The target is an ATP-binding protein from Actinomycetota, or possibly one domain of it.

Target sequence: MTAYNGGHQIRLTIPAKAEYIALGRLALAGLVGLRGLSDETLADLKLALTEACSNSVRHAYPGREGTVEILYELHDDRLAIEVADDGKGFDPDEESPNGNGELTEGGLGIAIIRSIVDDLELGPQDHGSGSRLRFVKRLAPPE

Starting binder, a 64-residue miniprotein: SVDEEIEREFQRFLQRMFRRYERALEERGVDSDEGAEAAAAPLEPEIYRDLQELFQRIERIRQQ

A model of the two together, with the target as the first chain:
């Protein structure tokens, strides 16, 4: 029997800096350690998390420091991860001055995430500024 | 509740991991994801030990 039993939400806030993305991956591995995930599934989740965090690190806080909030939702049949910032924001109509190049790079990361997860949602934060990206990977029930 | 107690144990684990991680980065002056992965590698035995302890505590909580 795994120690996880539905519905837990665990929050990690990191500085929006490239050197802190690996902490998000370490936390992911620790939190799901009881699930017995295949190496491939864990690697896919780590890659998706890395691309999501890189998006915020690269784009959310031009010229200033900020944070990235990672919410890990541990469910019996799935893992959902939400990566959020309160920076510049995700708004196609408010595209940055470099709306095609940098957005294209973010689009490549988004395409990678979409290819390895079961569901992906992205958009602005519910209120104020910033963006959020949420992905879901379906998991086998714990044994 | 049992669920709240389990979540607190996960949060404590993350806080310890965060502190160890920051120390490792500071000691090595790391400013990139690739460098951070290398700096974090020596922490893995400590993290593994903390993880084993965490799972044991969670199991005891579930058996209450």

The site combines a target strand, His8 to Pro15, with a helical stretch from Ala18 to Leu31 and the loop that follows. It offers hydrophobic side chains to pack against, backbone groups for hydrogen bonds, and charges at Glu19 and Arg25. The binder meets it with two helices. Every structure and binding outcome here comes from computation rather than experiment. Below, residues belong to the binder unless assigned to the target.

The first candidate has leucine in place of Glu37, and its predicted affinity is lower than the starting design's. Glu37, on the second helix, forms a salt bridge with target Arg25. Leucine has no charge to pair with arginine, a likely cause, though the candidate cannot be placed reliably on the target.

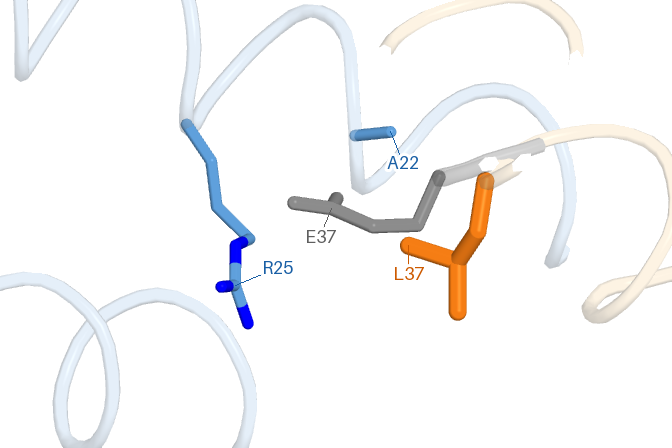
Leucine (orange) in place of Glu37 (gray), with target Ala22 and Arg25 (blue). Here and below, any dashes link polar atoms that lie close in one sampled model; the text goes by what most predictions agree on, which may be fewer bonds.

For glycine in place of Tyr21, the computed verdict is a large loss. This first-helix tyrosine hydrogen-bonds to the backbone of target Glu19 and nestles among target Tyr20, Ala22, Leu23 and Leu26. No dependable complex emerges with glycine, which probably leaves that space empty.

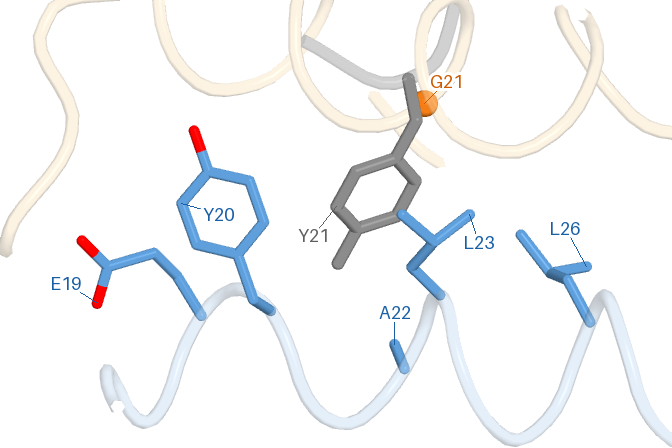
Glycine in place of Tyr21, overlaid on the earlier pose, with target Glu19, Tyr20 and Leu23.

With serine in place of both Asp3 and Leu25, the modelled complex weakens sharply. At opposite ends of the first helix, Asp3 rests against target His8, and Leu25 against target Glu19 and Tyr20. Serine may be too small for these contacts, but the new pose is uncertain and the effects cannot be separated.

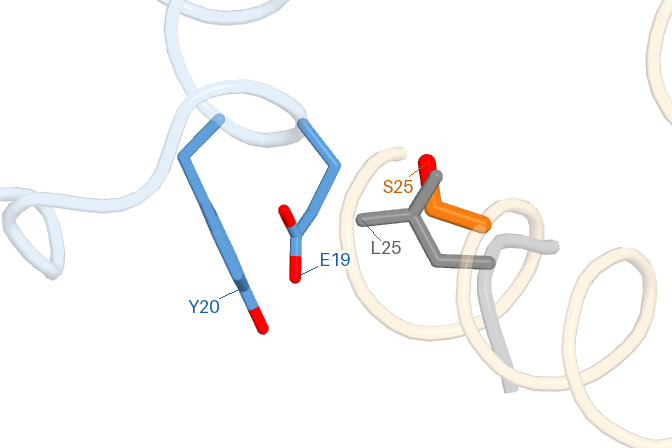
Serine in place of Leu25, overlaid on the earlier pose, with target Glu19 and Tyr20.

Provided tyrosine stands in place of Phe18, the binder's hold is expected to tighten. This first-helix ring stays against target Leu12, Tyr20 and Leu23 but leaves target Ile14, while Arg62 stops packing against target Ala3. The added hydroxyl shows no hydrogen bond to the target, so the contacts leave the gain unexplained. Tyr18 is carried forward.

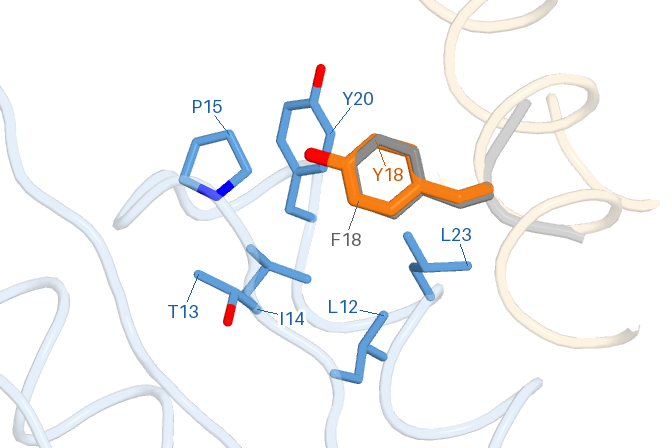
Tyrosine in place of Phe18, with target Leu12, Ile14, Tyr20 and Leu23.

A candidate with arginine in place of Tyr21 has far lower predicted affinity than the best design so far. Its pose is unresolved, but a flexible, charged side chain presumably substitutes poorly for a ring beside target Tyr20, Leu23 and Leu26.

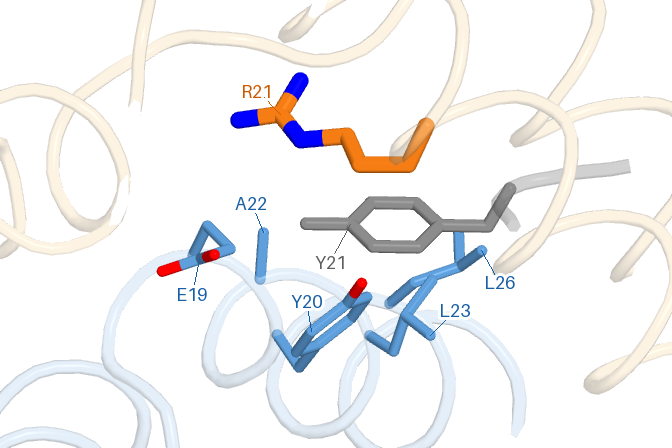
Arginine in place of Tyr21, with target Glu19, Tyr20, Leu23 and Leu26.

Phenylalanine in place of Ile58 is computed as a loss. Late in the second helix, isoleucine only grazes target Leu34, and the larger ring finds no lasting partner. Glu44 and Tyr48 reach the target helix, but Glu7 loses target Ile10 and Phe10 loses target Leu74, suggesting an unhelpful shift in seating.

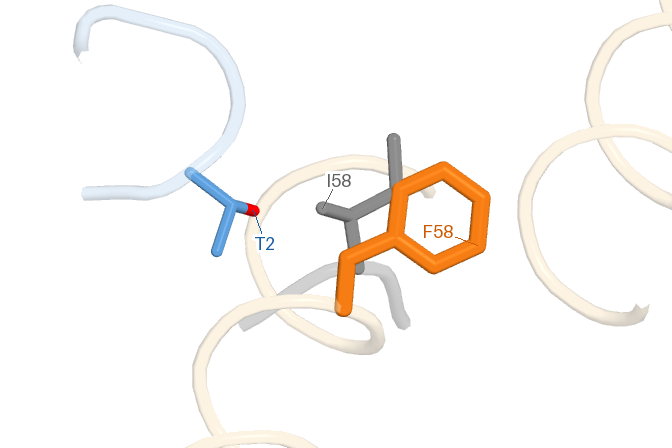
Phenylalanine in place of Ile58, with the old binder overlaid on the new pose and target Thr2 drawn.

Owing to tyrosine in place of Glu7, the modelled complex weakens. Glutamate, early in the first helix, lies against target His8 and Ile10 and hydrogen-bonds to the backbone of target Gln9. Tyrosine keeps none of this. Asp3, Phe10 and Gln11 also lose contacts, as though the ring unsettles its neighbors along the strand.

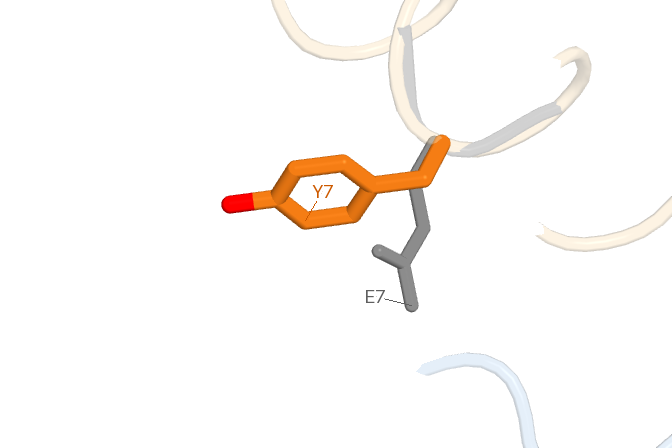
Tyrosine in place of Glu7, with no target residue near enough to draw.

With valine in place of Met17, the binder's hold is expected to stay about the same. Methionine reaches from the middle of the first helix to target Leu23, Leu26 and Ala27, whereas the shorter valine just brushes the two leucines. Some of this packing appears dispensable, though Met17 stays.

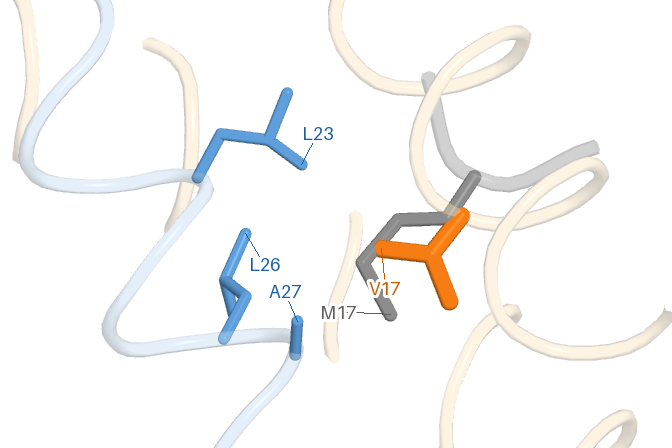
Valine in place of Met17, with target Leu23, Leu26 and Ala27.

The candidate with arginine in place of Glu7 has lower predicted affinity. Arginine merely skims target Gln9, giving up glutamate's packing and backbone hydrogen bond. Its side chain donates hydrogen bonds where glutamate's accepts them, which may be the mismatch.

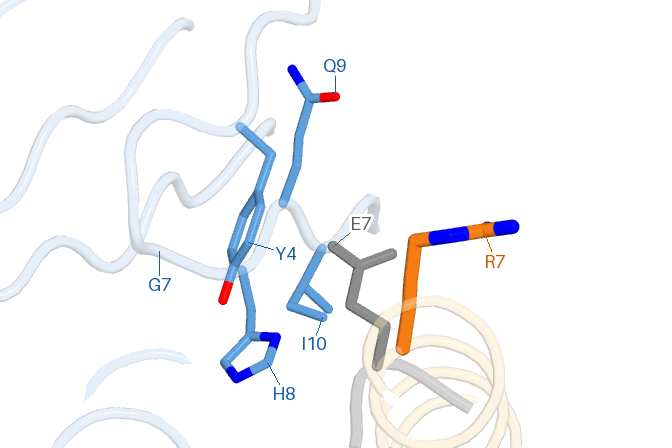
Arginine in place of Glu7, with target His8, Gln9 and Ile10.

For methionine in place of Tyr18 and phenylalanine in place of Tyr21, the computed verdict is neutral. Met18 keeps only target Leu23, while Phe21 retains most of tyrosine's packing without the hydrogen bond. The binder shifts: Ile6 and Glu7 lose strand contacts, Met17 gains target Leu12, and Leu43 and Glu44 gain target Leu26. These changes may cancel, and neither swap is kept.

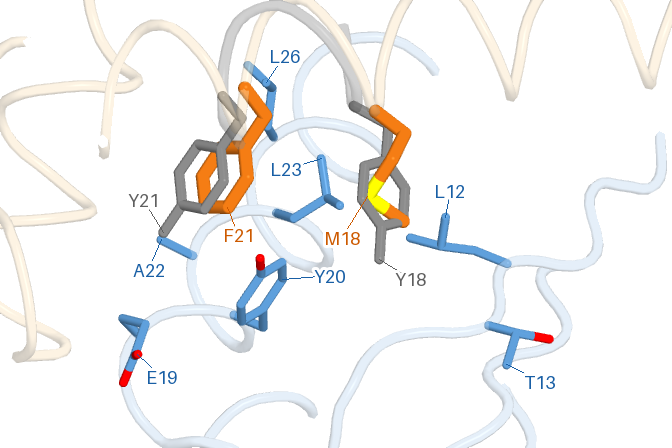
Methionine in place of Tyr18 and phenylalanine in place of Tyr21, with target Leu12, Tyr20 and Leu23.

With lysine in place of Glu7 and isoleucine in place of Tyr21, the modelled complex weakens greatly. No trustworthy pose remains. The pair removes a hydrogen-bond acceptor beside target Gln9 and a ring beside target Tyr20, and either or both could be responsible.

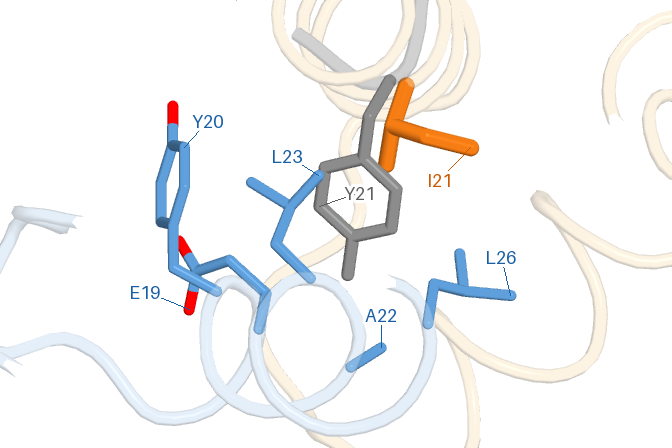
Isoleucine in place of Tyr21, with target Glu19, Tyr20, Leu23 and Leu26.

Provided isoleucine stands in place of Glu22, the hold is expected to loosen. Both side chains reach target Tyr20 from the first helix, but only glutamate can hydrogen-bond to it. Glu7, Phe10 and Gln11 also lose strand contacts, so the cost may not be purely local.

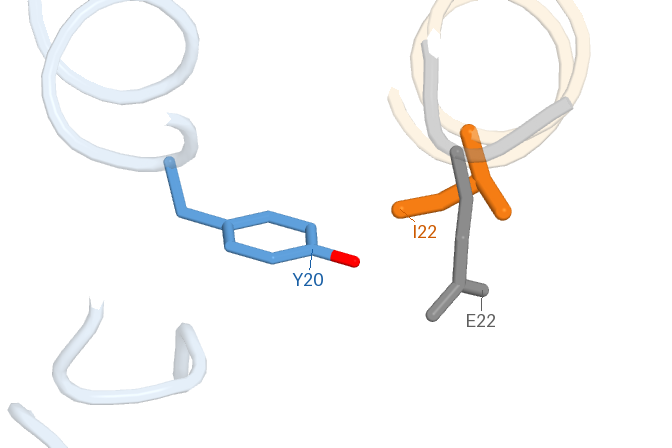
Isoleucine in place of Glu22, with target Tyr20.

The candidate with glutamate in place of Asp33 has predicted affinity similar to the best design so far. The longer acid, early in the second helix, keeps the salt bridge to target Arg25 and adds contact with target Ala18. Charge seems to matter more than length here, and Asp33 stays.

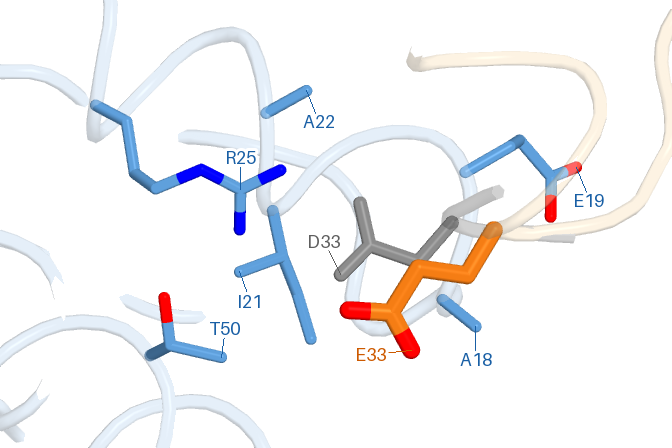
Glutamate in place of Asp33, with target Ala18, Ile21 and Arg25.

Tyrosine in place of Met17 is computed as a loss. Methionine's contacts with target Leu23, Leu26 and Ala27 disappear. Although Tyr18 gains target Pro15, target His8 loses its packing with Asp3, Ile6 and Glu7. Since the smaller valine is tolerated, the ring's bulk is the likelier problem.

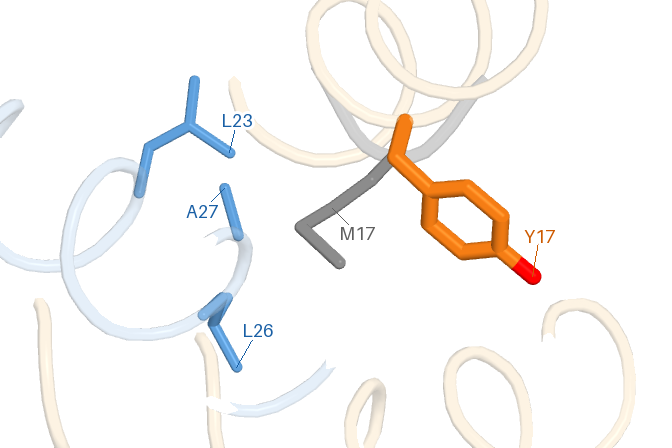
Tyrosine in place of Met17, with target Leu23, Leu26 and Ala27.

Owing to glycine in place of Ala36 and lysine in place of Glu44, the modelled complex strengthens. Both sit on the second helix. Alanine packs against target Glu19, whereas glycine only brushes target Glu19 and Ala22. Position 44 has no stable target contact before or after, and Glu22 loses its hydrogen bond to target Tyr20. The contacts do not explain the gain or single out either swap, and both are carried forward.

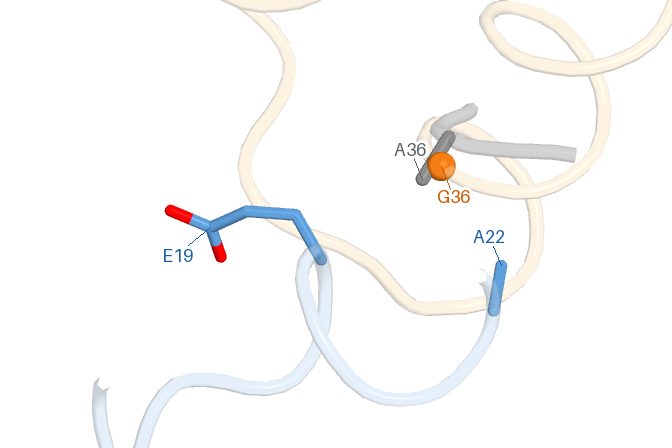
Glycine in place of Ala36, with target Glu19 and Ala22.

With glycine in place of Phe10, the hold is expected to loosen greatly. This first-helix ring sits among target Ile10, Leu31 and Leu74, where strands meet helix. Glycine loses those contacts, probably leaving a hydrophobic hollow unfilled, and may also destabilize its own helix. The return of Glu22's hydrogen bond does not compensate.

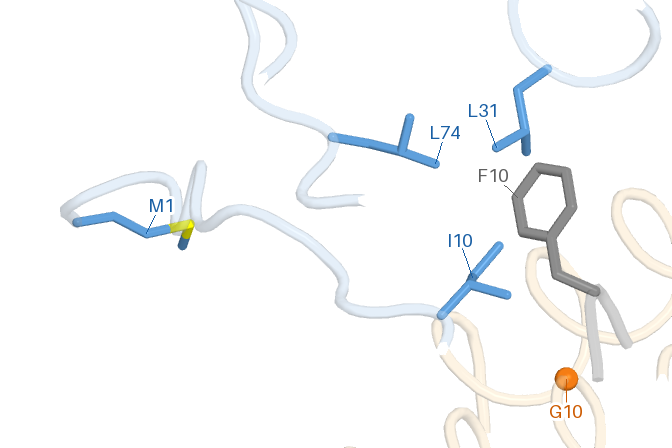
Glycine in place of Phe10, with target Ile10, Leu31 and Leu74.

The candidate with leucine in place of Asp3 has far lower predicted affinity. Aspartate touches target His8, and with leucine the binder's placement becomes uncertain. That contact hardly explains so large a drop, though aspartate may also stabilize the start of the helix.

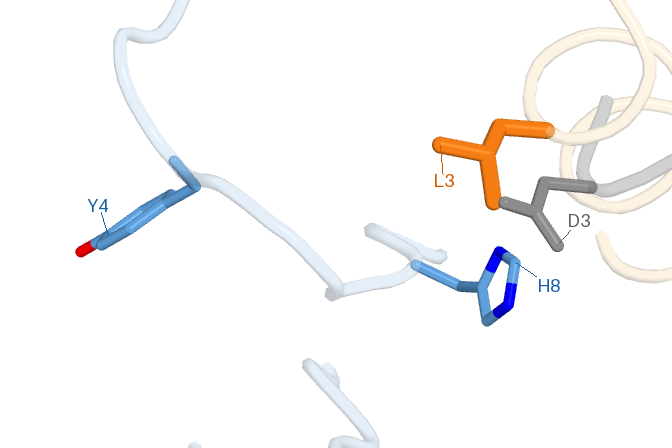
Leucine in place of Asp3, with target Tyr4 and His8.

For glutamine in place of Leu51, the computed verdict is a large gain. Leucine, on the second helix, simply rests on target Gly30, whereas glutamine hydrogen-bonds to the backbone of target Ala29 and Gly30. Such small residues leave backbone accessible, which probably suits an amide better than a hydrocarbon. Phe10 also gains target His8, and Phe13 gains target Gly30 and Leu31. Gln51 is kept.

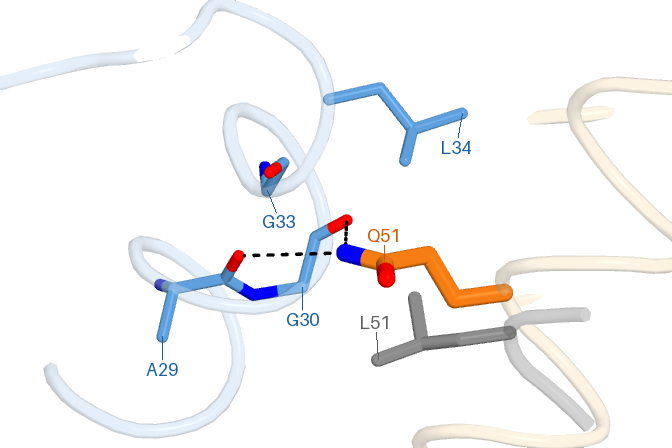
Glutamine in place of Leu51, with target Ala29, Gly30, Gly33 and Leu34.

The best design overall carries Tyr18, Gly36, Lys44 and Gln51. Its interface is confidently modelled, and it is predicted to bind far better than the start.

Final sequence: SVDEEIEREFQRFLQRMYRRYERALEERGVDSDEGGEAAAAPLKPEIYRDQQELFQRIERIRQQ

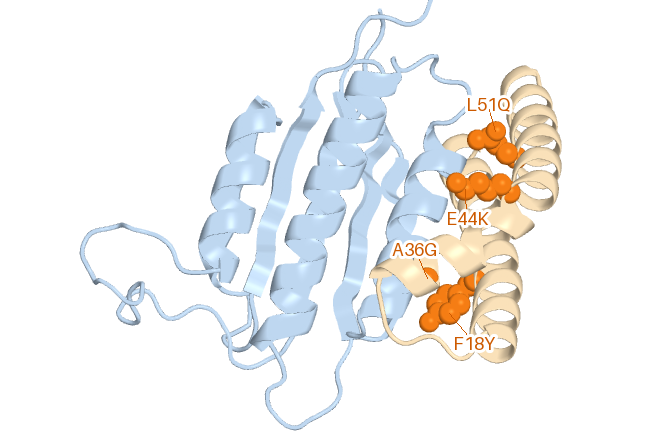
The final complex, with the target pale blue, the binder pale orange and the swapped side chains as orange spheres.

For this target, the predictions favor a hydrophobic first-helix face with aromatic anchors: Phe10 among target Ile10, Leu31 and Leu74, and rings at 18 and 21 around target Tyr20 and Leu23. Tyrosine is preferred to phenylalanine at 18, and only candidates with a ring at 21 avoid a large loss. Between the anchors, position 17 suits a modest hydrophobic side chain such as methionine or valine.

Around that core, they favor well-matched polar groups: glutamine at 51 for the backbone of target Ala29 and Gly30, Asp3 and Glu7 along the strand, Glu22 beside target Tyr20, and acids at 33 and 37 for target Arg25. Gly36 and Lys44 are supported only as a pair. The predictions argue against stripping the rings from 10 or 21, adding rings at 7, 17 or 58, putting positive charge at 7 or 21, and trading the acids at 3, 22 or 37 for hydrophobic side chains.